User: The site on this enterobacterial tail fiber assembly protein mixes aromatic and aliphatic side chains with charged ones. How can a minibinder cover the greasy patches while giving the polar groups partners?

Target sequence: MVNIKNFTPGNPKTPEQLELANKHRVLFLFSEDGQEWYEAQKQFAADTIKFSYDSDGVIRSISRDVSALWPVNMSVAEVADTTANREWISAAAGGLMVRTL

Starting binder: NRRRRSRRLERLLDSLGDPEEFAEALEDLAEEAAELYESGVLTKSQMIGSFVGVAQEAAEAQRERAGDPNAPEVAEEATRQFQRRFQ

Backbone model:
Amino acid sequence: MVNIKNFTPGNPKTPEQLELANKHRVLFLFSEDGQEWYEAQKQFAADTIKFSYDSDGVIRSISRDVSALWPVNMSVAEVADTTANREWISAAAGGLMVRTL
Amino acid sequence: NRRRRSRRLERLLDSLGDPEEFAEALEDLAEEAAELYESGVLTKSQMIGSFVGVAQEAAEAQRERAGDPNAPEVAEEATRQFQRRFQ
């Protein structure tokens, strides 16, 4: 299960990124290990639950579609779409910390 | 190119004295991003990155400049509605 840590704002680097930024105001995020957010999304499975969480481990957004997230200053993880996982994510989004993913 | 981004942010910030005008400016930016997605110019993720980042930047500038208690909440709500619309 994918868990990519600590996306933060960064400057566009490639010509394609620069064009998106200049023409269409597209912003870019880079993970702690240097992955670019739009490209990094390809690692997530289509049928999982994706969520972003902050440095305190609090879940801030949840979606089955990773492209709907904007994880600025957050990490992004996925879990299998099971009843058990849906239940604990709903509880965790109510303020519980994400310590073990 | 950075100057054009700053001018656009400045125009959004020029509406800080009128909460209704600020909310309308955010909504116009959201509609522009959505149109680029619907026309195939941007992917859904790029559409999010076009609107949400600018809205968050504007909300932070509003808080710093004038202490307006409503601008950060307006931008945060607009962001939530925008993301929810495309889930």

Advisor: The starting design relies mostly on its third helix, which meets the target's Tyr38 and Trp70, while the preceding loop covers target His24. Salt bridges reach target Arg25 and Asp65. All structures and effects here come from computation, not experiment. Each mutant of the binder is compared with the reference, the best design up to that point.

User: What does Asp18→Asn + Thr79→Ser do?

Advisor: Predicted binding is essentially unchanged, so the starting design remains the reference. Neither position, in a loop and helix 4 respectively, keeps steady contact with the target before or after.

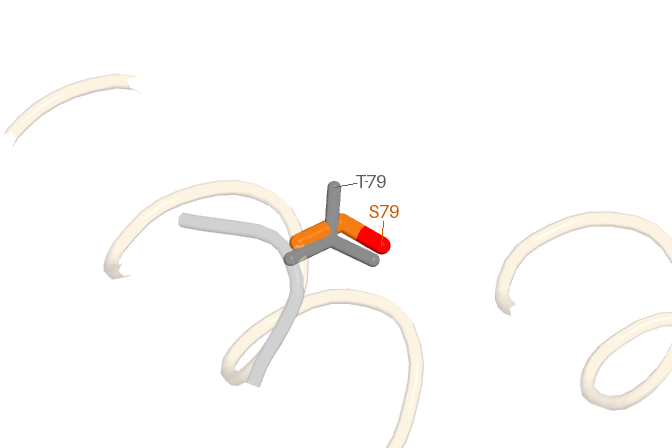
Thr79→Ser, with the old side chain gray and the new one orange; target residues, blue in these close-ups, are too distant to appear. Dashes in these pictures mark polar contacts in a single prediction; the text follows the consensus of the predictions, so the two can differ.

User: And Arg8→Leu + Gln83→Ala?

Advisor: It comes out level in the prediction and is not kept. In helix 1, Leu8 loses arginine's faint contact with target Arg25. In helix 4, Ala83 only grazes target Ala68, whose backbone glutamine hydrogen-bonds, so that bond seems dispensable. Target Arg25 also switches salt-bridge partners, from binder Glu32 to Glu57.

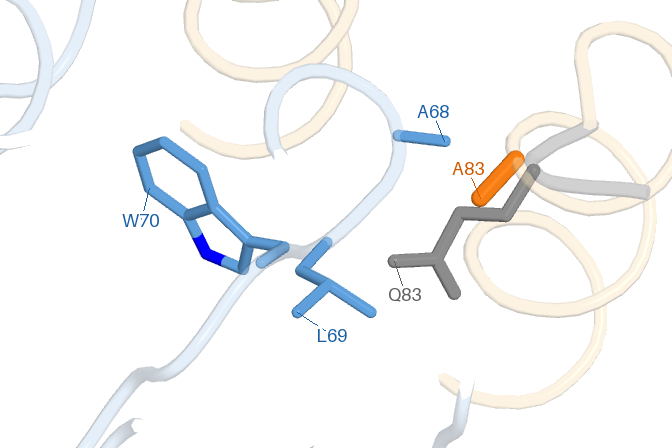
Gln83→Ala beside target Ala68, Leu69 and Trp70.

User: What about Gly49→Ser + Val52→Pro?

Advisor: This mutant falls far behind in the prediction, with no reliable placement on the target, and is dropped. Both positions lie in helix 3, where Gly49 skims target Arg25, Leu27, Tyr38 and Trp70, and Val52 rests against Trp70. Serine may crowd a close approach, and proline may disrupt the helix, but their effects cannot be separated.

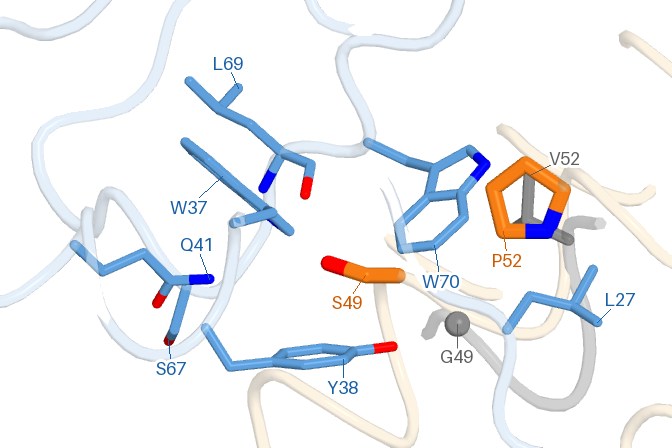
Gly49→Ser + Val52→Pro laid onto the reference pose, near target Leu27, Tyr38 and Trp70.

User: How does Ser45→Met + Gln83→Trp fare?

Advisor: It is expected to be a much weaker binder and is set aside. Ser45, in helix 3, fits against target Tyr38 and Ser67 and hydrogen-bonds to target Gln41, while Gln83 bonds to the target's Ala68 backbone. The mutant has no dependable binding arrangement, and either larger side chain could be the obstacle.

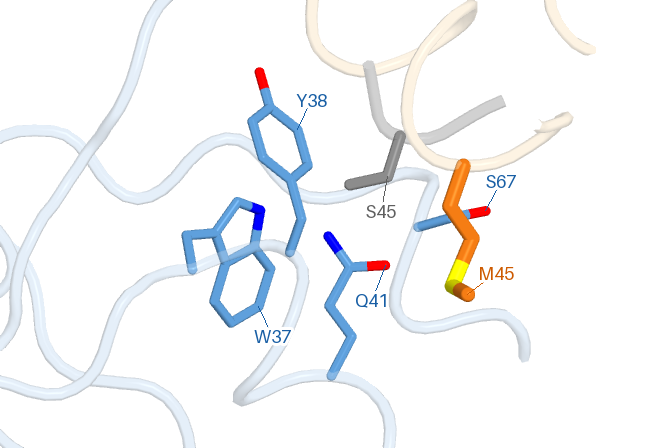
Ser45→Met among target Trp37, Tyr38, Gln41 and Ser67.

User: And Val52→Ile + Gln83→Ile?

Advisor: The prediction shows no real difference, and the reference stays. Ile52 meets target Trp70 as valine does, while Ile83 trades the hydrogen bond to target Ala68 for nonpolar contact. Binder Glu32 loses its bridge to target Arg25, and binder Leu42 leaves target Val26, at no evident net cost.

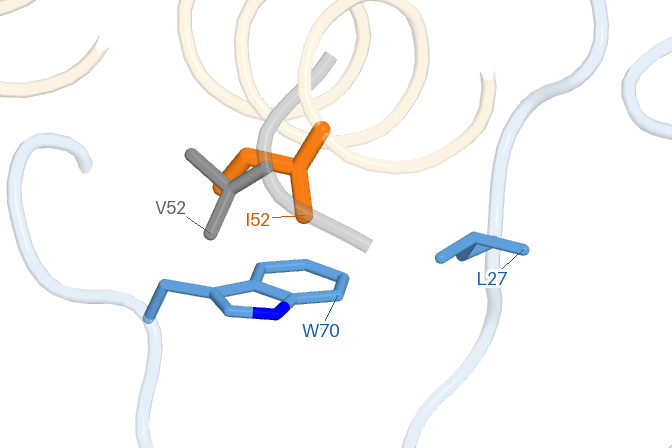
Val52→Ile beside target Leu27 and Trp70.

User: What happens with Leu12→Phe + Thr79→Ser?

Advisor: The pair is predicted to improve binding and becomes the reference. The contacts do not explain why: neither position steadily touches the target, and binder Gln46 actually loses contact with target Val26. Since Ser79 appears in an earlier neutral pair, Phe12 in helix 1 is the likelier contributor, perhaps through the binder's own packing.

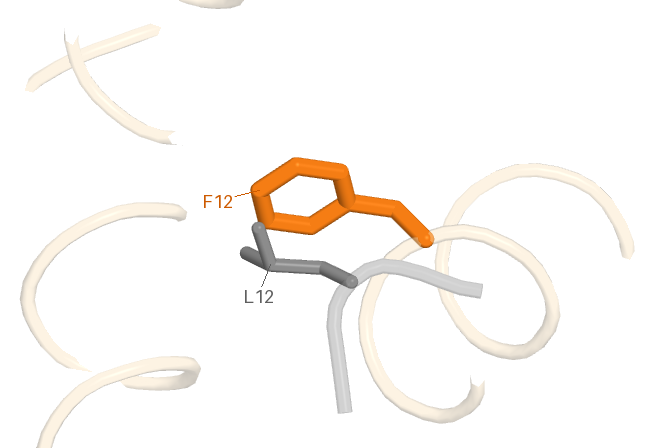
Leu12→Phe, with the old binder laid onto the new pose and no target residue close enough to draw.

User: What about Leu42→Met + Ser45→Leu?

Advisor: It is a far poorer predicted binder, without a credible bound pose, and is discarded. In the reference, loop residue Leu42 covers target His24 and Val26, and Ser45 bonds to target Gln41. Both mutants that enlarge position 45 fare badly, suggesting a tight polar niche, though each carries another mutation.

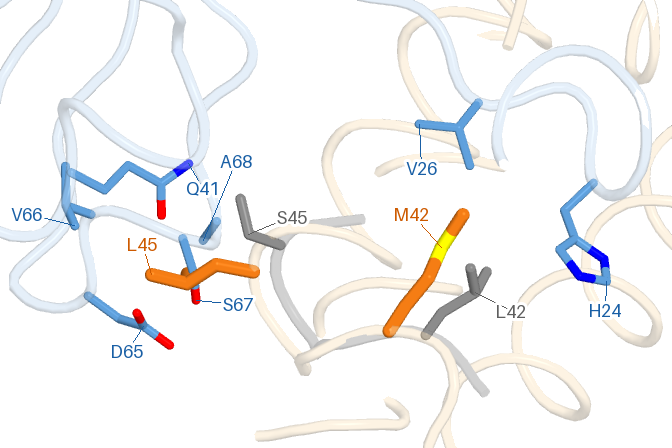
Leu42→Met + Ser45→Leu laid onto the reference pose, near target His24, Val26, Gln41 and Ser67.

User: And Val52→Leu + Gln83→Glu?

Advisor: Predicted binding holds about steady, so the reference stands. Leu52 keeps target Trp70 and adds target Ala68, which Glu83 touches without glutamine's hydrogen bond. Binder Ile48 loses Ala68, and binder Lys44 loses its bridge to target Asp65, so gains and losses may cancel.

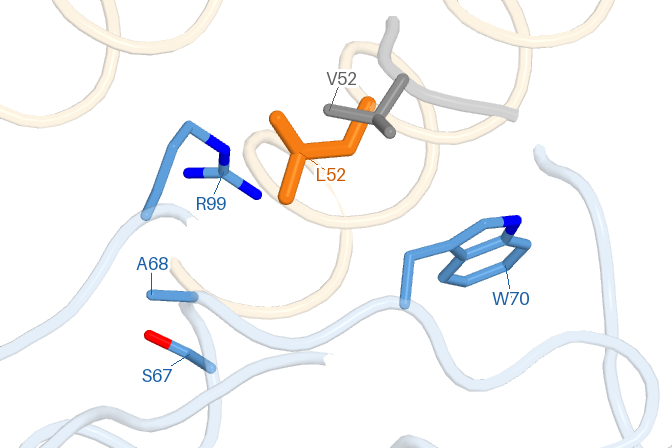
Val52→Leu near target Ser67, Ala68, Trp70 and Arg99.

User: What does Gln46→Phe do?

Advisor: It comes out behind in the prediction and is not adopted. This helix 3 position retains target Leu20 and Tyr38 and adds Val26, and binder Lys44 gains target Ser67. However, binder Leu36 and Val41 both lose target His24. The rigid ring may fit its hydrophobic neighbors at the expense of the adjoining contacts.

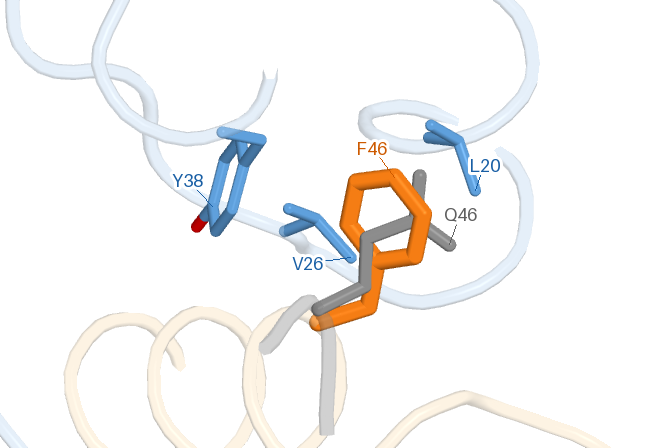
Gln46→Phe among target Leu20, Val26 and Tyr38.

User: How about Ala23→Pro + Glu77→Arg?

Advisor: This is a better predicted binder, and both mutations carry forward. The positions, in helices 2 and 4, have no lasting contact with the target in either design, so the interface offers no explanation and neither mutation can take the credit.

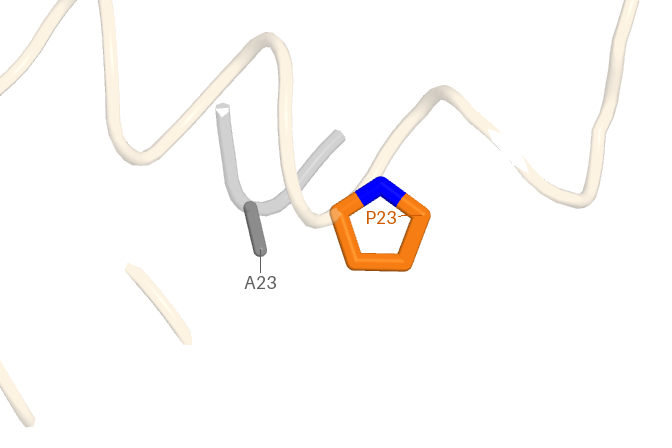
Ala23→Pro, with no target residue near enough to be shown.

User: And Lys44→Leu + Phe86→Asp?

Advisor: The pair is predicted to impair binding severely, yields no trustworthy pose and is left behind. Leucine cannot replace the salt bridge from Lys44, in helix 3, to target Asp65. Yet an earlier mutant loses that bridge with little net effect. Phe86 only brushes target Ala68, but putting a charge there could disturb helix 4, so the cause stays open.

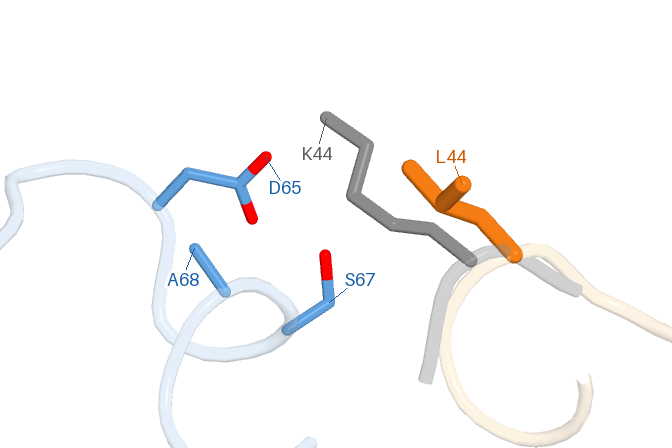
Lys44→Leu near target Asp65, Ser67 and Ala68.

User: What about Val52→Tyr + Ala66→Gly?

Advisor: It comes out ahead in the prediction and takes over as the reference. Like valine, Tyr52 lies against target Trp70, while position 66, further along helix 3, stays clear of the target. A broad ring plausibly covers tryptophan better, though this pair alone cannot establish that.

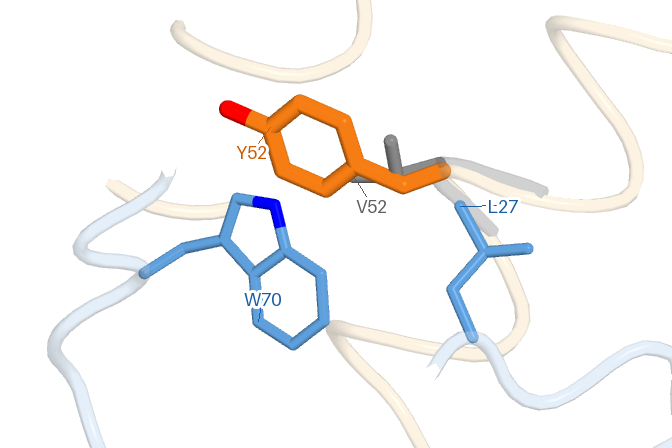
Val52→Tyr beside target Leu27 and Trp70.

User: How does Leu42→Ser fare?

Advisor: It is expected to be a much weaker binder, so Leu42 stays. Serine replaces leucine's packing against target His24 with a hydrogen bond. Binder Leu36 and Val41 also lose His24, and binder Gln46 loses target Tyr38. The small polar group apparently cannot hold this nonpolar cluster together.

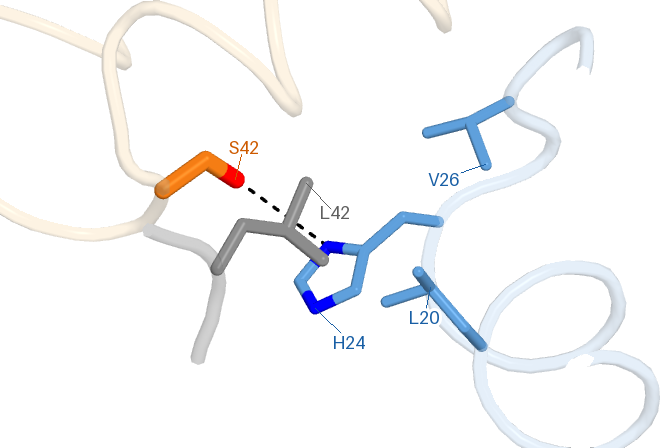
Leu42→Ser near target Leu20, His24 and Val26.

User: And Gly53→Asp?

Advisor: The mutation is predicted to improve binding and joins the reference. Glycine, in helix 3, makes only glancing contact with target Arg25 and Leu27. Asp53 forms a salt bridge and a backbone hydrogen bond with Arg25 and leans on Leu27. Binder Arg4, Lys44 and Gln46 gain contacts with target His24, Ala68 and Val26, respectively.

The new charge pairing probably helps outweigh the losses: binder Leu36 leaves His24, and binder Gly49 and Ser50 give up hydrogen bonds to the target's backbone.

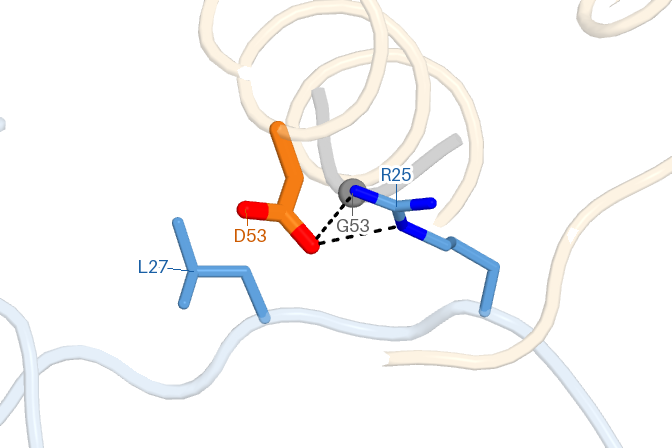
Gly53→Asp beside target Arg25 and Leu27.

User: What happens with Gln46→Lys + Glu57→Leu?

Advisor: It trails far behind in the prediction, with no convincing placement, and is not retained. Lysine brings a charge to where Gln46 nestles among target Leu20, Val26 and Tyr38. Leucine removes the salt bridge from Glu57, in helix 3, to target Arg25. Either could be costly.

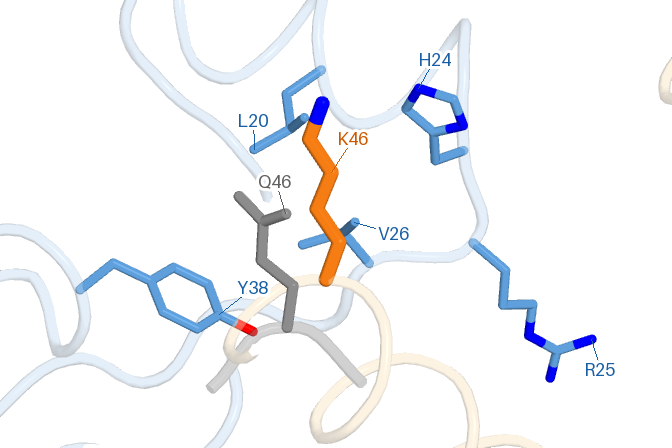
Gln46→Lys laid onto the reference pose, near target Leu20, Arg25, Val26 and Tyr38.

User: And Tyr52→Leu?

Advisor: This is a much poorer predicted binder, so tyrosine stays. In the current reference, Tyr52 spans target Leu27, Trp70 and Val72, whereas leucine reaches only Trp70. The pose shifts and binder Arg4, Leu42 and Lys44 lose contacts, despite new hydrogen bonds from binder Gln83 and Gln87. Valine, isoleucine and leucine look similar in earlier designs, and this single mutation suggests that the ring supplies coverage they lack.

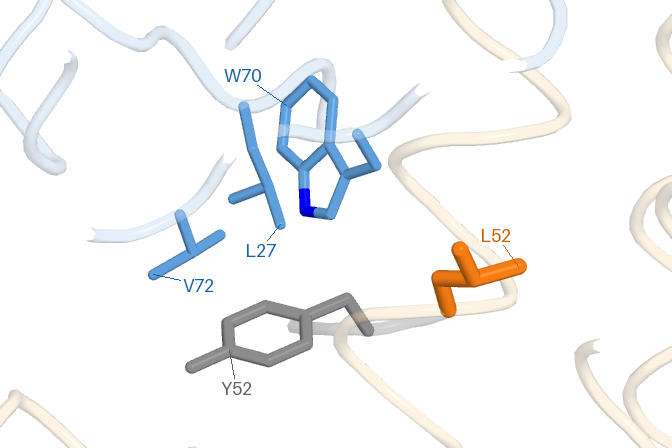
Tyr52→Leu beside target Leu27, Trp70 and Val72.

User: What about Arg5→Glu + Leu42→Ile?

Advisor: Binding is predicted to be greatly impaired, and the reference is unchanged. Glu5, in the N-terminal loop, loses a marginal contact with target Arg25, while Ile42 still touches target His24. Binder Arg4 loses its backbone hydrogen bond to Arg25, and binder Lys44 and Tyr52 lose target Ala68 and Leu27. Either the charge reversal or isoleucine's different branching might unsettle the fit.

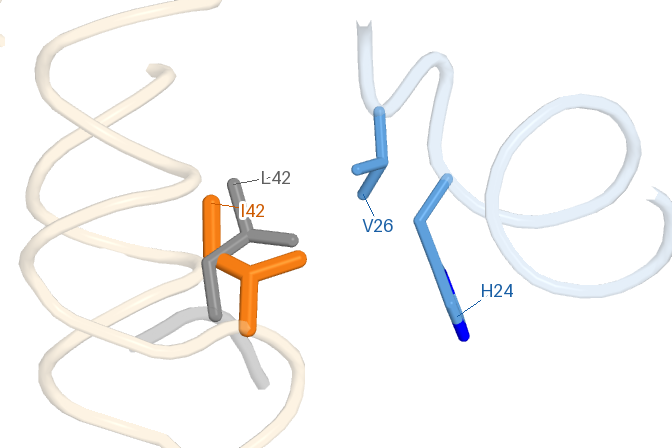
Leu42→Ile beside target His24 and Val26.

User: Which design is best overall?

Advisor: The one carrying Leu12→Phe + Ala23→Pro + Val52→Tyr + Gly53→Asp + Ala66→Gly + Glu77→Arg + Thr79→Ser. It is expected to be a far stronger binder than the starting design, and its interface is modelled with confidence.

Final binder: NRRRRSRRLERFLDSLGDPEEFPEALEDLAEEAAELYESGVLTKSQMIGSFYDVAQEAAEAQRERGGDPNAPEVAERASRQFQRRFQ

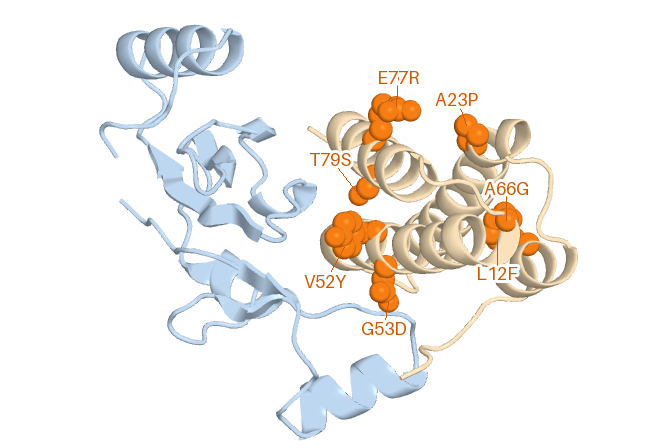
The whole final complex, with the target pale blue, the binder pale orange and side chains that differ from the start as orange spheres.

User: So what does this target want from a binder?

Advisor: The predictions favor an interface built on helix 3 and the loop before it. The clearest preferences are a broad ring, Tyr52, across target Leu27, Trp70 and Val72; an acid, Asp53, at target Arg25; and Leu42 against target His24. Neutral, flexible Gln46 suits target Leu20, Val26 and Tyr38 better than phenylalanine does.

Less certainly, because the evidence comes from paired mutations, they favor small residues at binder positions 45 and 49, with Ser45 bonding to target Gln41, and keeping binder Lys44 and Glu57 opposite target Asp65 and Arg25. Binder position 83 accepts alanine, isoleucine or glutamate in the pairs tried.

The predictions argue against shrinking binder Tyr52, swapping binder Leu42 for a small polar residue and, more tentatively, putting bulk at position 45 or proline in the middle of helix 3. An added contact or hydrogen bond can be a poor trade when it loosens the packing around target His24.